# An antibody Fv against a DUF3343 domain

A phenylalanine on one of the target's helices sits in the middle of this site, where the heavy and light chains of an antibody Fv meet around it. The target is a DUF3343 domain-containing protein from an Oscillospiraceae bacterium, and the sequence may cover only one domain.

Target sequence: MQRYCFTFRSITSAMQAQTLLKQAGIPAALMRTPSELRTHGCGYCLSVGEKSYFASESILMQGEKRYQKSYQRTEHGSWQEVEA

Starting binder: VH: DVQLQESGPSLVKPSQTLSLTCSVTGDSVKYHIWSWIRKFPGNRLEYMGYVAPGNRTSYNPSLKSRISITRDTSKNQYYLDLNSVTTEDTATYYCANLNRFYWGQGTLVTVSA VL: DIVLTQSPATLSVTPGNSVSLSCRASQSVTYLLHWYQQKSHESPRLLIKYATKLESGIPSRFSGSGSGTDFTLSINSVETEDFGMYFCQQIKDDLVTFGGGTKLEIK

The predicted pose of the binder on its target:
């Protein structure tokens, strides 16, 4: 189950991040940001599994932050912003 | 630059709770992943777990019934609570931001009657 | 759990000689493996990140190689300051694990 979502302003930056995660062996699904989460032009997100949070943070924060916001899935199936 | 410093008691009695504080300067505990690691006599390192944004935690299964890692973003600190300690919990305890490669100096905690 | 097995447990070497330290993972960690040195009474010191990337300020006699399940830390022309413990660490899974360590000691 995909439990975390990192948002991006452009499909290009999301695809670049997806490539980095794939090269590290982390599956990430590229999708349109759910409409309830869209803010200020962040229309794209990468969804990763629960056990991949540590590695994803390592890869996407290396050097400079590559995503805008992150969200975690609640027990009710909605998304909650991870404060960061 | 970023500095992490452990503080707490150096001696804890068996069956008590070991409580440690990591004070962070140069970065905010609101962001990133904040870990506890311990080194036993004999130089074995054990990853204990982390706290992360949204108060997400992940704990070593061997400790899961006894461990709690929490944070206080207003004080820029995060904490380790390890319940029901035994002499086998005697170790040097480190706080760390592993993905940014910052480690505290370590604090020796001895569990002894 | 991803188990990291380091070998040998102890490595005795005369300064000036070269050595290789092994870390083997129970399942693929891709390149998500780091190497640390730890001397007595010190915090771990990062040497190699992401399997092959030498950390800034670390002497070039250190190098890392491997991917997947088999990793090597190499030290060319060991110096007396290099004696101590060496650990590999994987971050592929949220349960971070360390190897059992290799003690590098003077022969």
């Amino acid at each position: 189950m995909q439990r975390y979502c990192f948002t991006f302003r452009s499909i290009t930056s999301a695809m670049q991040a997806q490539t980095l995660l794939k090269q590290a062996g982390i599956p990430a699904a590229l999708m349109r940001t759910p409409s309830e989460l869209r803010t200020h032009g962040c229309g794209y997100c990468l969804s990763v599994g629960e056990k991949s949070y540590f590695a994803s943070e390592s890869i996407l924060m290396q050097g400079e932050k590559r995503y805008q916001k992150s969200y975690q899935r609640t027990e009710h199936g909605s998304w909650q912003e991870v404060e960061a | 630059d970023v500095q992490l410093q452990e503080s707490g008691p150096s001696l804890v009695k068996p069956s008590q709770t070991l409580s440690l504080t990591c004070s962070v300067t140069g970065d905010s505990v609101k962001y990133h992943i904040w870990s506890w690691i311990r080194k036993f006599p004999g130089n074995r390192l054990e990853y204990m777990g982390y706290v992360a944004p949204g108060n997400r935690t992940s704990y070593n299964p061997s400790l899961k019934s006894r461990i709690s890692i929490t944070r206080d973003t207003s004080k820029n600190q995060y904490y380790l609570d390890l319940n029901s300690v035994t002499t086998e919990d005697t170790a040097t305890y480190y706080c760390a931001n592993l993905n940014r490669f910052y480690w505290g100096q370590g604090t020796l905690v001895t569990v002894s009657a | 759990d991803i188990v990291l097995t380091q070998s040998p447990a102890t490595l005795s070497v005369t300064p000036g000689n070269s050595v290789s330290l092994s870390c083997r993972a129970s399942q693929s960690v891709t390149y998500l493996l780091h190497w640390y040195q730890q001397k007595s009474h010190e915090s771990p010191r990062l040497l190699i990140k992401y399997a092959t990337k030498l950390e800034s300020g670390i002497p070039s006699r250190f190098s890392g190689s491997g991917s997947g399940t088999d990793f090597t830390l190499s030290i060319n022309s060991v110096e007396t300051e290099d004696f101590g413990m060496y650990f590999c660490q994987q971050i592929k899974d949220d349960l971070v694990t360390f190897g059992g360590g290799t003690k590098l000691e003077i022969k």

Every structure here is computed, and each gain, loss or tie in binding is likewise an estimate rather than a measurement. Binder residues carry H: or L: for the heavy or light chain, target residues have no prefix, and numbering is sequential along each chain. Each design is made from the current lead, initially the starting binder, and compared with it.

## CDR-H2, CDR-H3 and the surface around F54

Design 1. In what direction, if any, would H:A52->M/L:V96->L move binding?

Prediction: Upward. H:A52 only grazes Y53, whereas methionine packs against Y53 and V82, a nonpolar patch suited to its flexible chain. L:L96 contacts F54 as valine did. Nearby, H:R56 trades its hydrogen bond to the E50 backbone for bonds to Q72 and the R73 backbone, and H:H32 loses its bond to E57. The substitutions arrive together, so neither can be credited alone. This becomes the current lead.

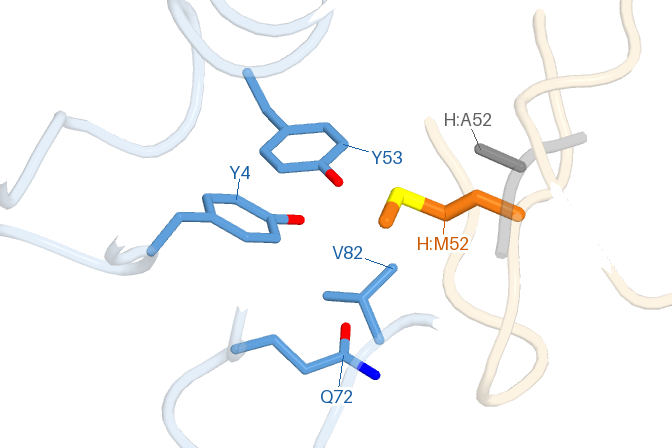
H:A52->M beside Y4, Y53, Q72 and V82, with the old side chain gray, the new one orange and target residues blue. Here and below, any dashes link polar atoms that lie close in one sampled model; only those that persist from model to model count as bonds in the text.

Design 2. Good or bad for binding: H:G54->K?

Prediction: Neither. Glycine hardly reaches Q72 and V82. Lysine lies against Q80 and hydrogen-bonds to the A84 backbone, while H:R56 loses its bond to R73. The new contacts may only repay that loss and the cost of ordering a long side chain. Glycine stays.

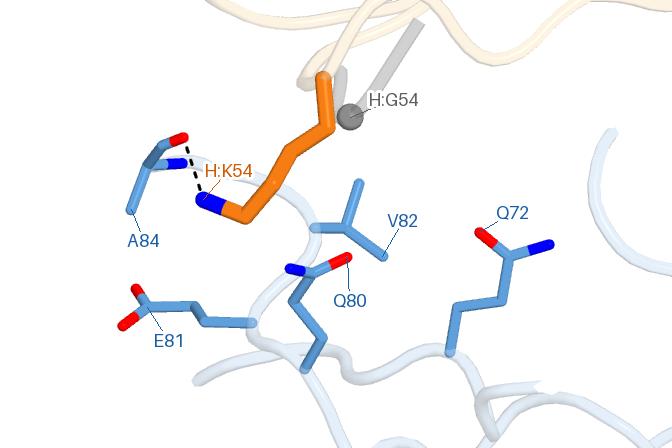
H:G54->K with Q72, Q80, E81, V82 and A84.

Design 3. Does H:N99->Q impair binding?

Prediction: No, it improves binding. Asparagine in this CDR-H3 position packs on F54 and S58 and hydrogen-bonds to E57 and the F54 backbone. Glutamine keeps those bonds and adds one to S58, which L:Y50 gives up. The extra methylene probably places the amide better along the helix. H:Q99 joins the current lead.

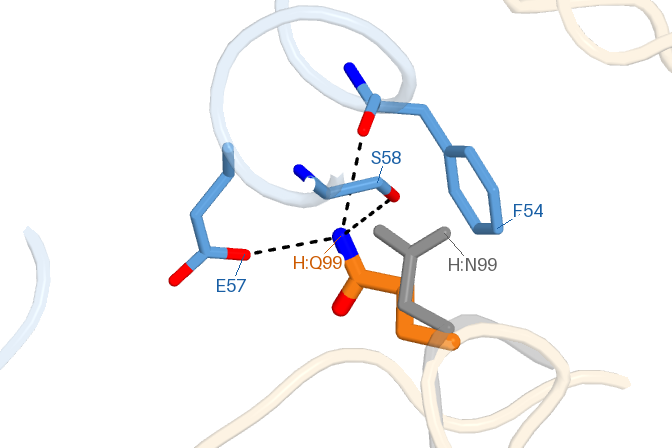
H:N99->Q with F54, E57 and S58.

Design 4. With H:Q99 in place, does H:G54->K improve binding?

Prediction: No, it is roughly neutral. Lysine replaces a faint contact with V82 by packing on Q80, this time without the bond to A84. Reaching this strand with a lysine seems to add little in either background, and the current lead stands.

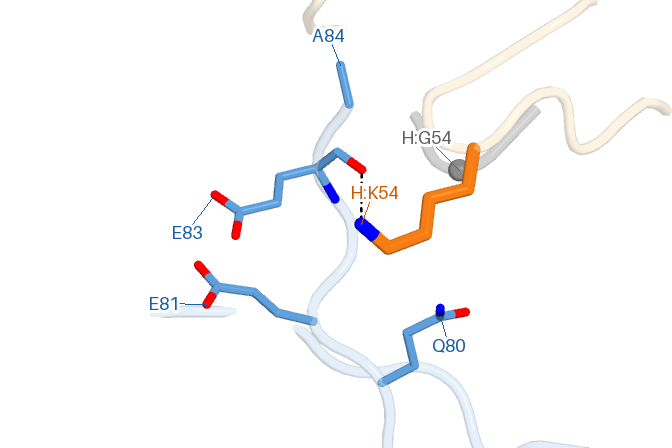
H:G54->K with Q80, E81, E83 and A84.

Design 5. Which way, if at all, would H:R56->V shift binding?

Prediction: Upward. Arginine hydrogen-bonds to Q72 and Q80, while valine simply packs on Q72. The H:G54 backbone now bonds to Q80, L:D93 meets K51, and H:Q99 regains packing on S58 while losing its bond to E57. A compact side chain may let CDR-H2 settle against the strands, and arginine's shifting partners suggest it had no firm seat. This becomes the current lead.

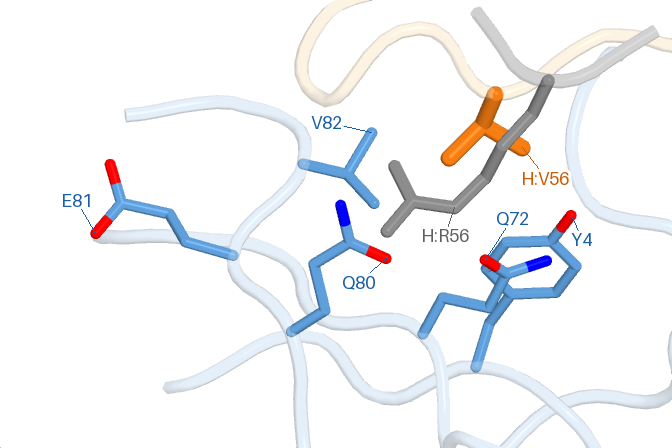
H:R56->V with Y4, Q72, Q80, E81 and V82.

Design 6. Is H:Q99->P good or bad for binding?

Prediction: Very bad. Proline still contacts F54 and S58 but cannot make glutamine's hydrogen bond to S58. The H:H32 backbone also loses a bond to E83 that the current lead has. The missing amide and proline's constraint on the loop could both contribute. Glutamine stays.

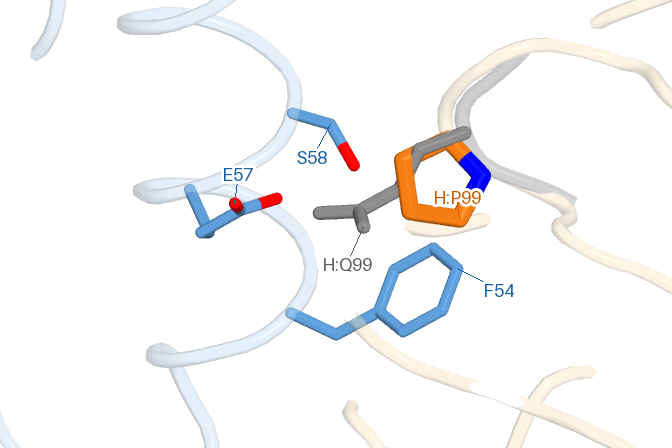
H:Q99->P with F54, E57 and S58.

Design 7. Does the reversion H:M52->A impair binding?

Prediction: Yes, binding is impaired. Methionine now spans Y4, Y53 and V82, whereas alanine just brushes Y53, presumably leaving that patch unfilled. This isolates one substitution from design 1 and shows that H:M52 contributes in the current lead, which keeps it. The contribution of L:L96 is still unknown.

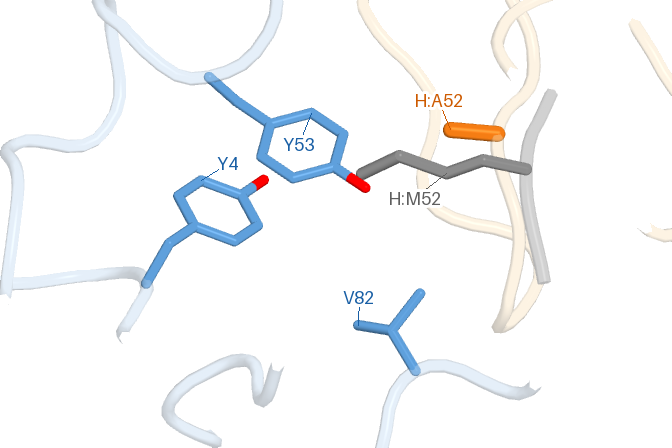
H:M52->A with Y4, Y53 and V82.

Design 8. Does H:P53->V/H:V56->L improve binding?

Prediction: No, it makes binding worse. H:V53 adds E83 to proline's contact with V82, and H:L56 adds V82 to valine's contact with Q72. However, the backbone bonds from H:G54 to Q80 and from H:H32 to E83 disappear. Losing proline's rigidity or adding leucine's bulk could displace the loop, and the pair cannot tell us which. Neither is kept.

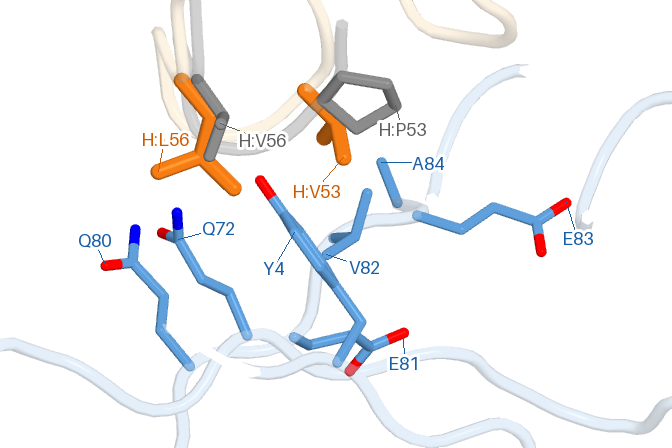
H:P53->V/H:V56->L with Y4, Q72, Q80, E81, V82, E83 and A84.

## The helical face and its borders

Design 9. In what direction, if any, would L:Y31->F/L:V96's replacement, L:L96->M, move binding?

Prediction: Sharply downward. L:Y31 rests on Q23 and A24 of a second helix, and phenylalanine retains only A24. L:M96 still meets F54, but H:Y50 no longer does. The missing hydroxyl may matter beside polar Q23, or unbranched methionine may fit less snugly at F54. The blame cannot be divided, and both are dropped.

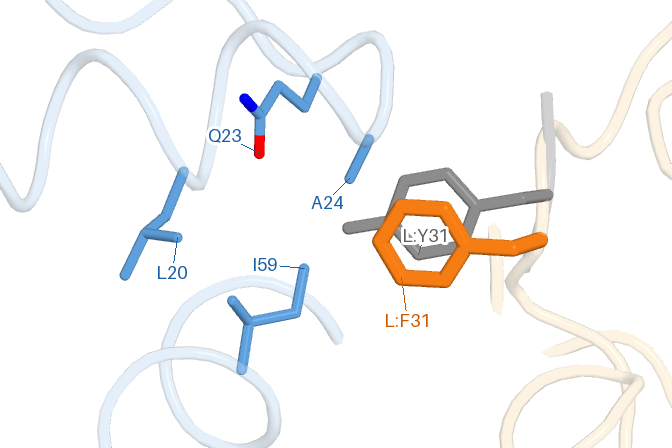
L:Y31->F with L20, Q23, A24 and I59.

Design 10. Good or bad for binding: H:Y31->Q?

Prediction: Neither. Tyrosine and glutamine both sit at the fringe of the site, scarcely reaching E83, and no other contact changes. With so little engagement, the ring probably has little to contribute. The current lead is unchanged.

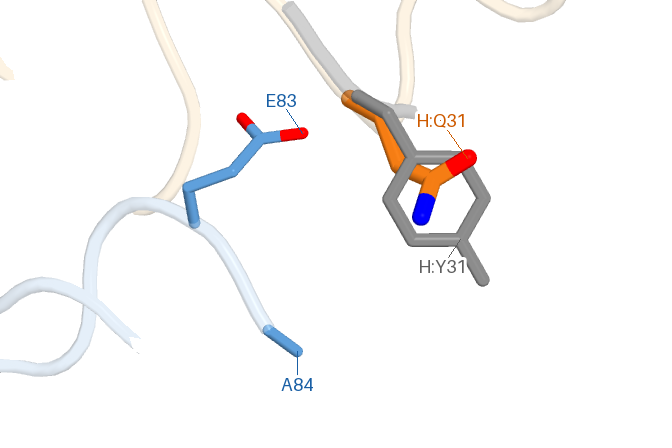
H:Y31->Q with E83 and A84.

Design 11. Does H:Q99->F impair binding?

Prediction: Yes, severely. The ring lies against E57, S58 and M61, giving up glutamine's packing on F54 and its hydrogen bond to S58. H:Y50 also loses F54. As with proline, a nonpolar side chain appears to be a poor partner for this polar stretch of helix, so glutamine remains.

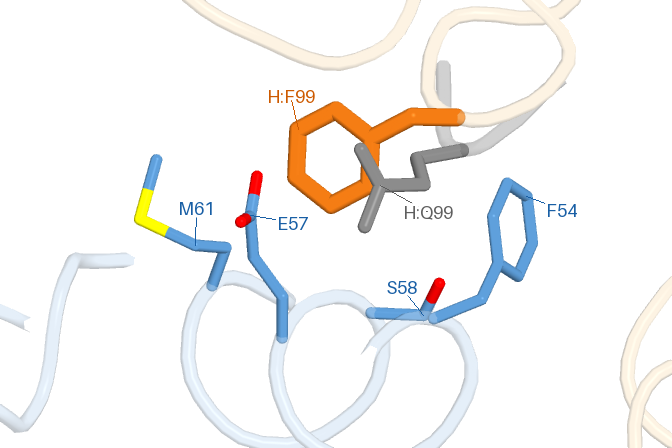
H:Q99->F with F54, E57, S58 and M61.

Design 12. Does H:Y50->I improve binding?

Prediction: No, it is about neutral. Tyrosine packs on F54, whereas isoleucine makes no lasting contact with the target, and H:M52 loses Y4. Other residues around F54 may be enough to cover it. Loss of the H:Y50 contact is therefore unlikely to explain designs 9 and 11 by itself. The current lead keeps tyrosine.

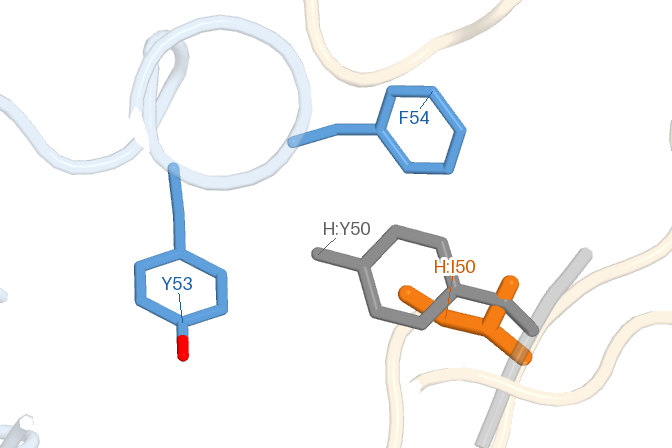
H:Y50->I with Y53 and F54.

Design 13. Where, if anywhere, would L:L32->F take binding?

Prediction: Steeply downward. Leucine fits against A24 and I59, where the two helices meet. Phenylalanine reaches I26 and A55 as well, yet the heavy chain loses its backbone bonds to Q80 and E83. The larger, rigid ring may act as a wedge that shifts the whole Fv. Leucine stays.

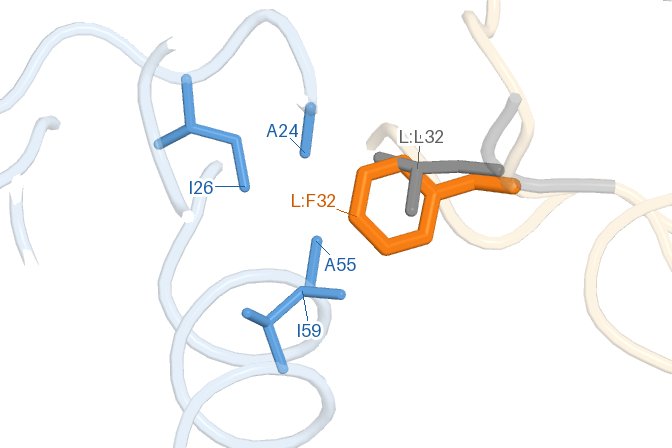
L:L32->F with A24, I26, A55 and I59.

## CDR-L2 beside Q62

Design 14. Is L:Y50->N good or bad for binding?

Prediction: Very bad. Tyrosine packs on Q62, just past the end of the helix, while asparagine hardly reaches it. H:Q99 regains its bond to E57 but stops packing on S58. The ring probably offers a broad surface that a short amide cannot, and tyrosine is retained.

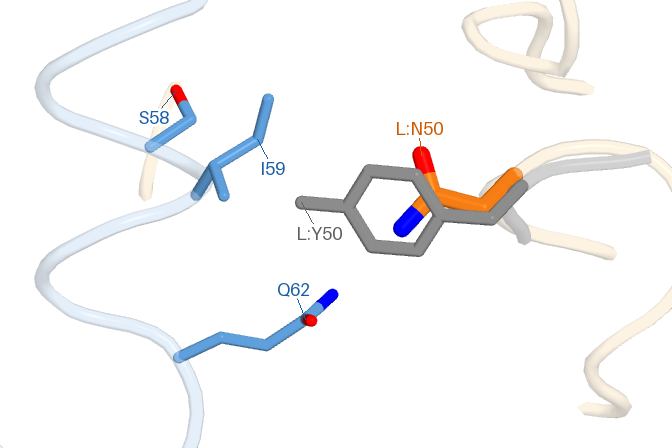
L:Y50->N with S58, I59 and Q62.

Design 15. Does L:Y50->S impair binding?

Prediction: Yes, greatly. Serine also falls short of Q62, and H:Q99 shifts in the same way. Keeping a hydroxyl is evidently not enough, which again points to the ring's size and reach, though no other large residue is tried here. The current lead stands.

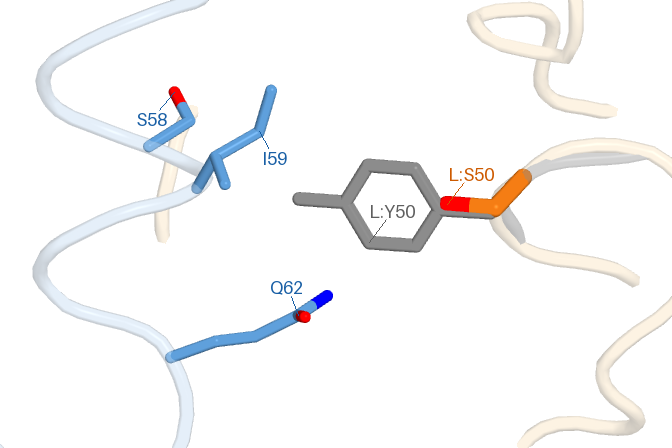
L:Y50->S with S58, I59 and Q62.

## What the target wants from a binder

The best overall is design 5, which carries H:A52->M/H:R56->V/H:N99->Q/L:V96->L and is predicted to bind far better than the starting binder, with a confidently modelled interface.

Final binder: VH: DVQLQESGPSLVKPSQTLSLTCSVTGDSVKYHIWSWIRKFPGNRLEYMGYVMPGNVTSYNPSLKSRISITRDTSKNQYYLDLNSVTTEDTATYYCANLQRFYWGQGTLVTVSA VL: DIVLTQSPATLSVTPGNSVSLSCRASQSVTYLLHWYQQKSHESPRLLIKYATKLESGIPSRFSGSGSGTDFTLSINSVETEDFGMYFCQQIKDDLLTFGGGTKLEIK

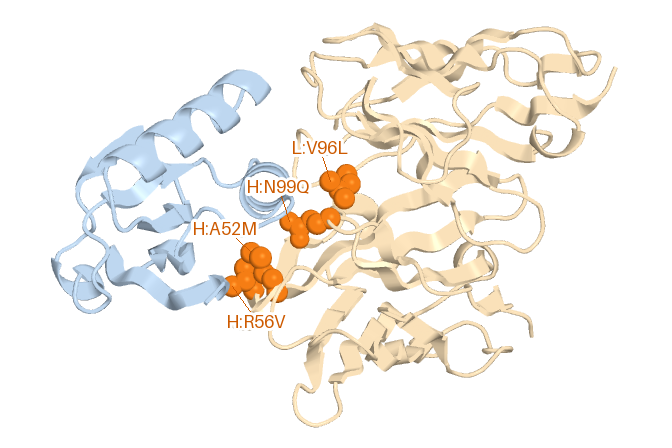
The whole final complex, with the target pale blue, the binder pale orange and side chains that differ from the start as orange spheres.

The modelled interface centres on F54, surrounded by H:I33, H:Y50, H:L98, H:Q99, L:I91, L:D94 and L:L96, with L:D94 also hydrogen-bonding to the backbone of K51, Y53 and F54. Most of these positions are never varied, so their ideal side chains remain open.

The predictions favor a long nonpolar side chain at H:52 to cover Y4, Y53 and V82, and compact valine over arginine at H:56 beside Q72. They favor glutamine at H:99, where its amide reaches S58, leucine at L:32 between the helices, and tyrosine at L:50 against Q62. H:31, H:50 and H:54 tolerate the substitutions tried without a predicted gain.

They disfavor proline or phenylalanine at H:99, alanine at H:52, phenylalanine at L:32 and small polar residues at L:50. The pairs H:P53->V/H:V56->L and L:Y31->F/L:L96->M are also best avoided, though the responsible member of each is unknown. Extra contacts are no guarantee of better predicted binding: this target appears to prefer side chains that fill the available space without displacing the loops around them.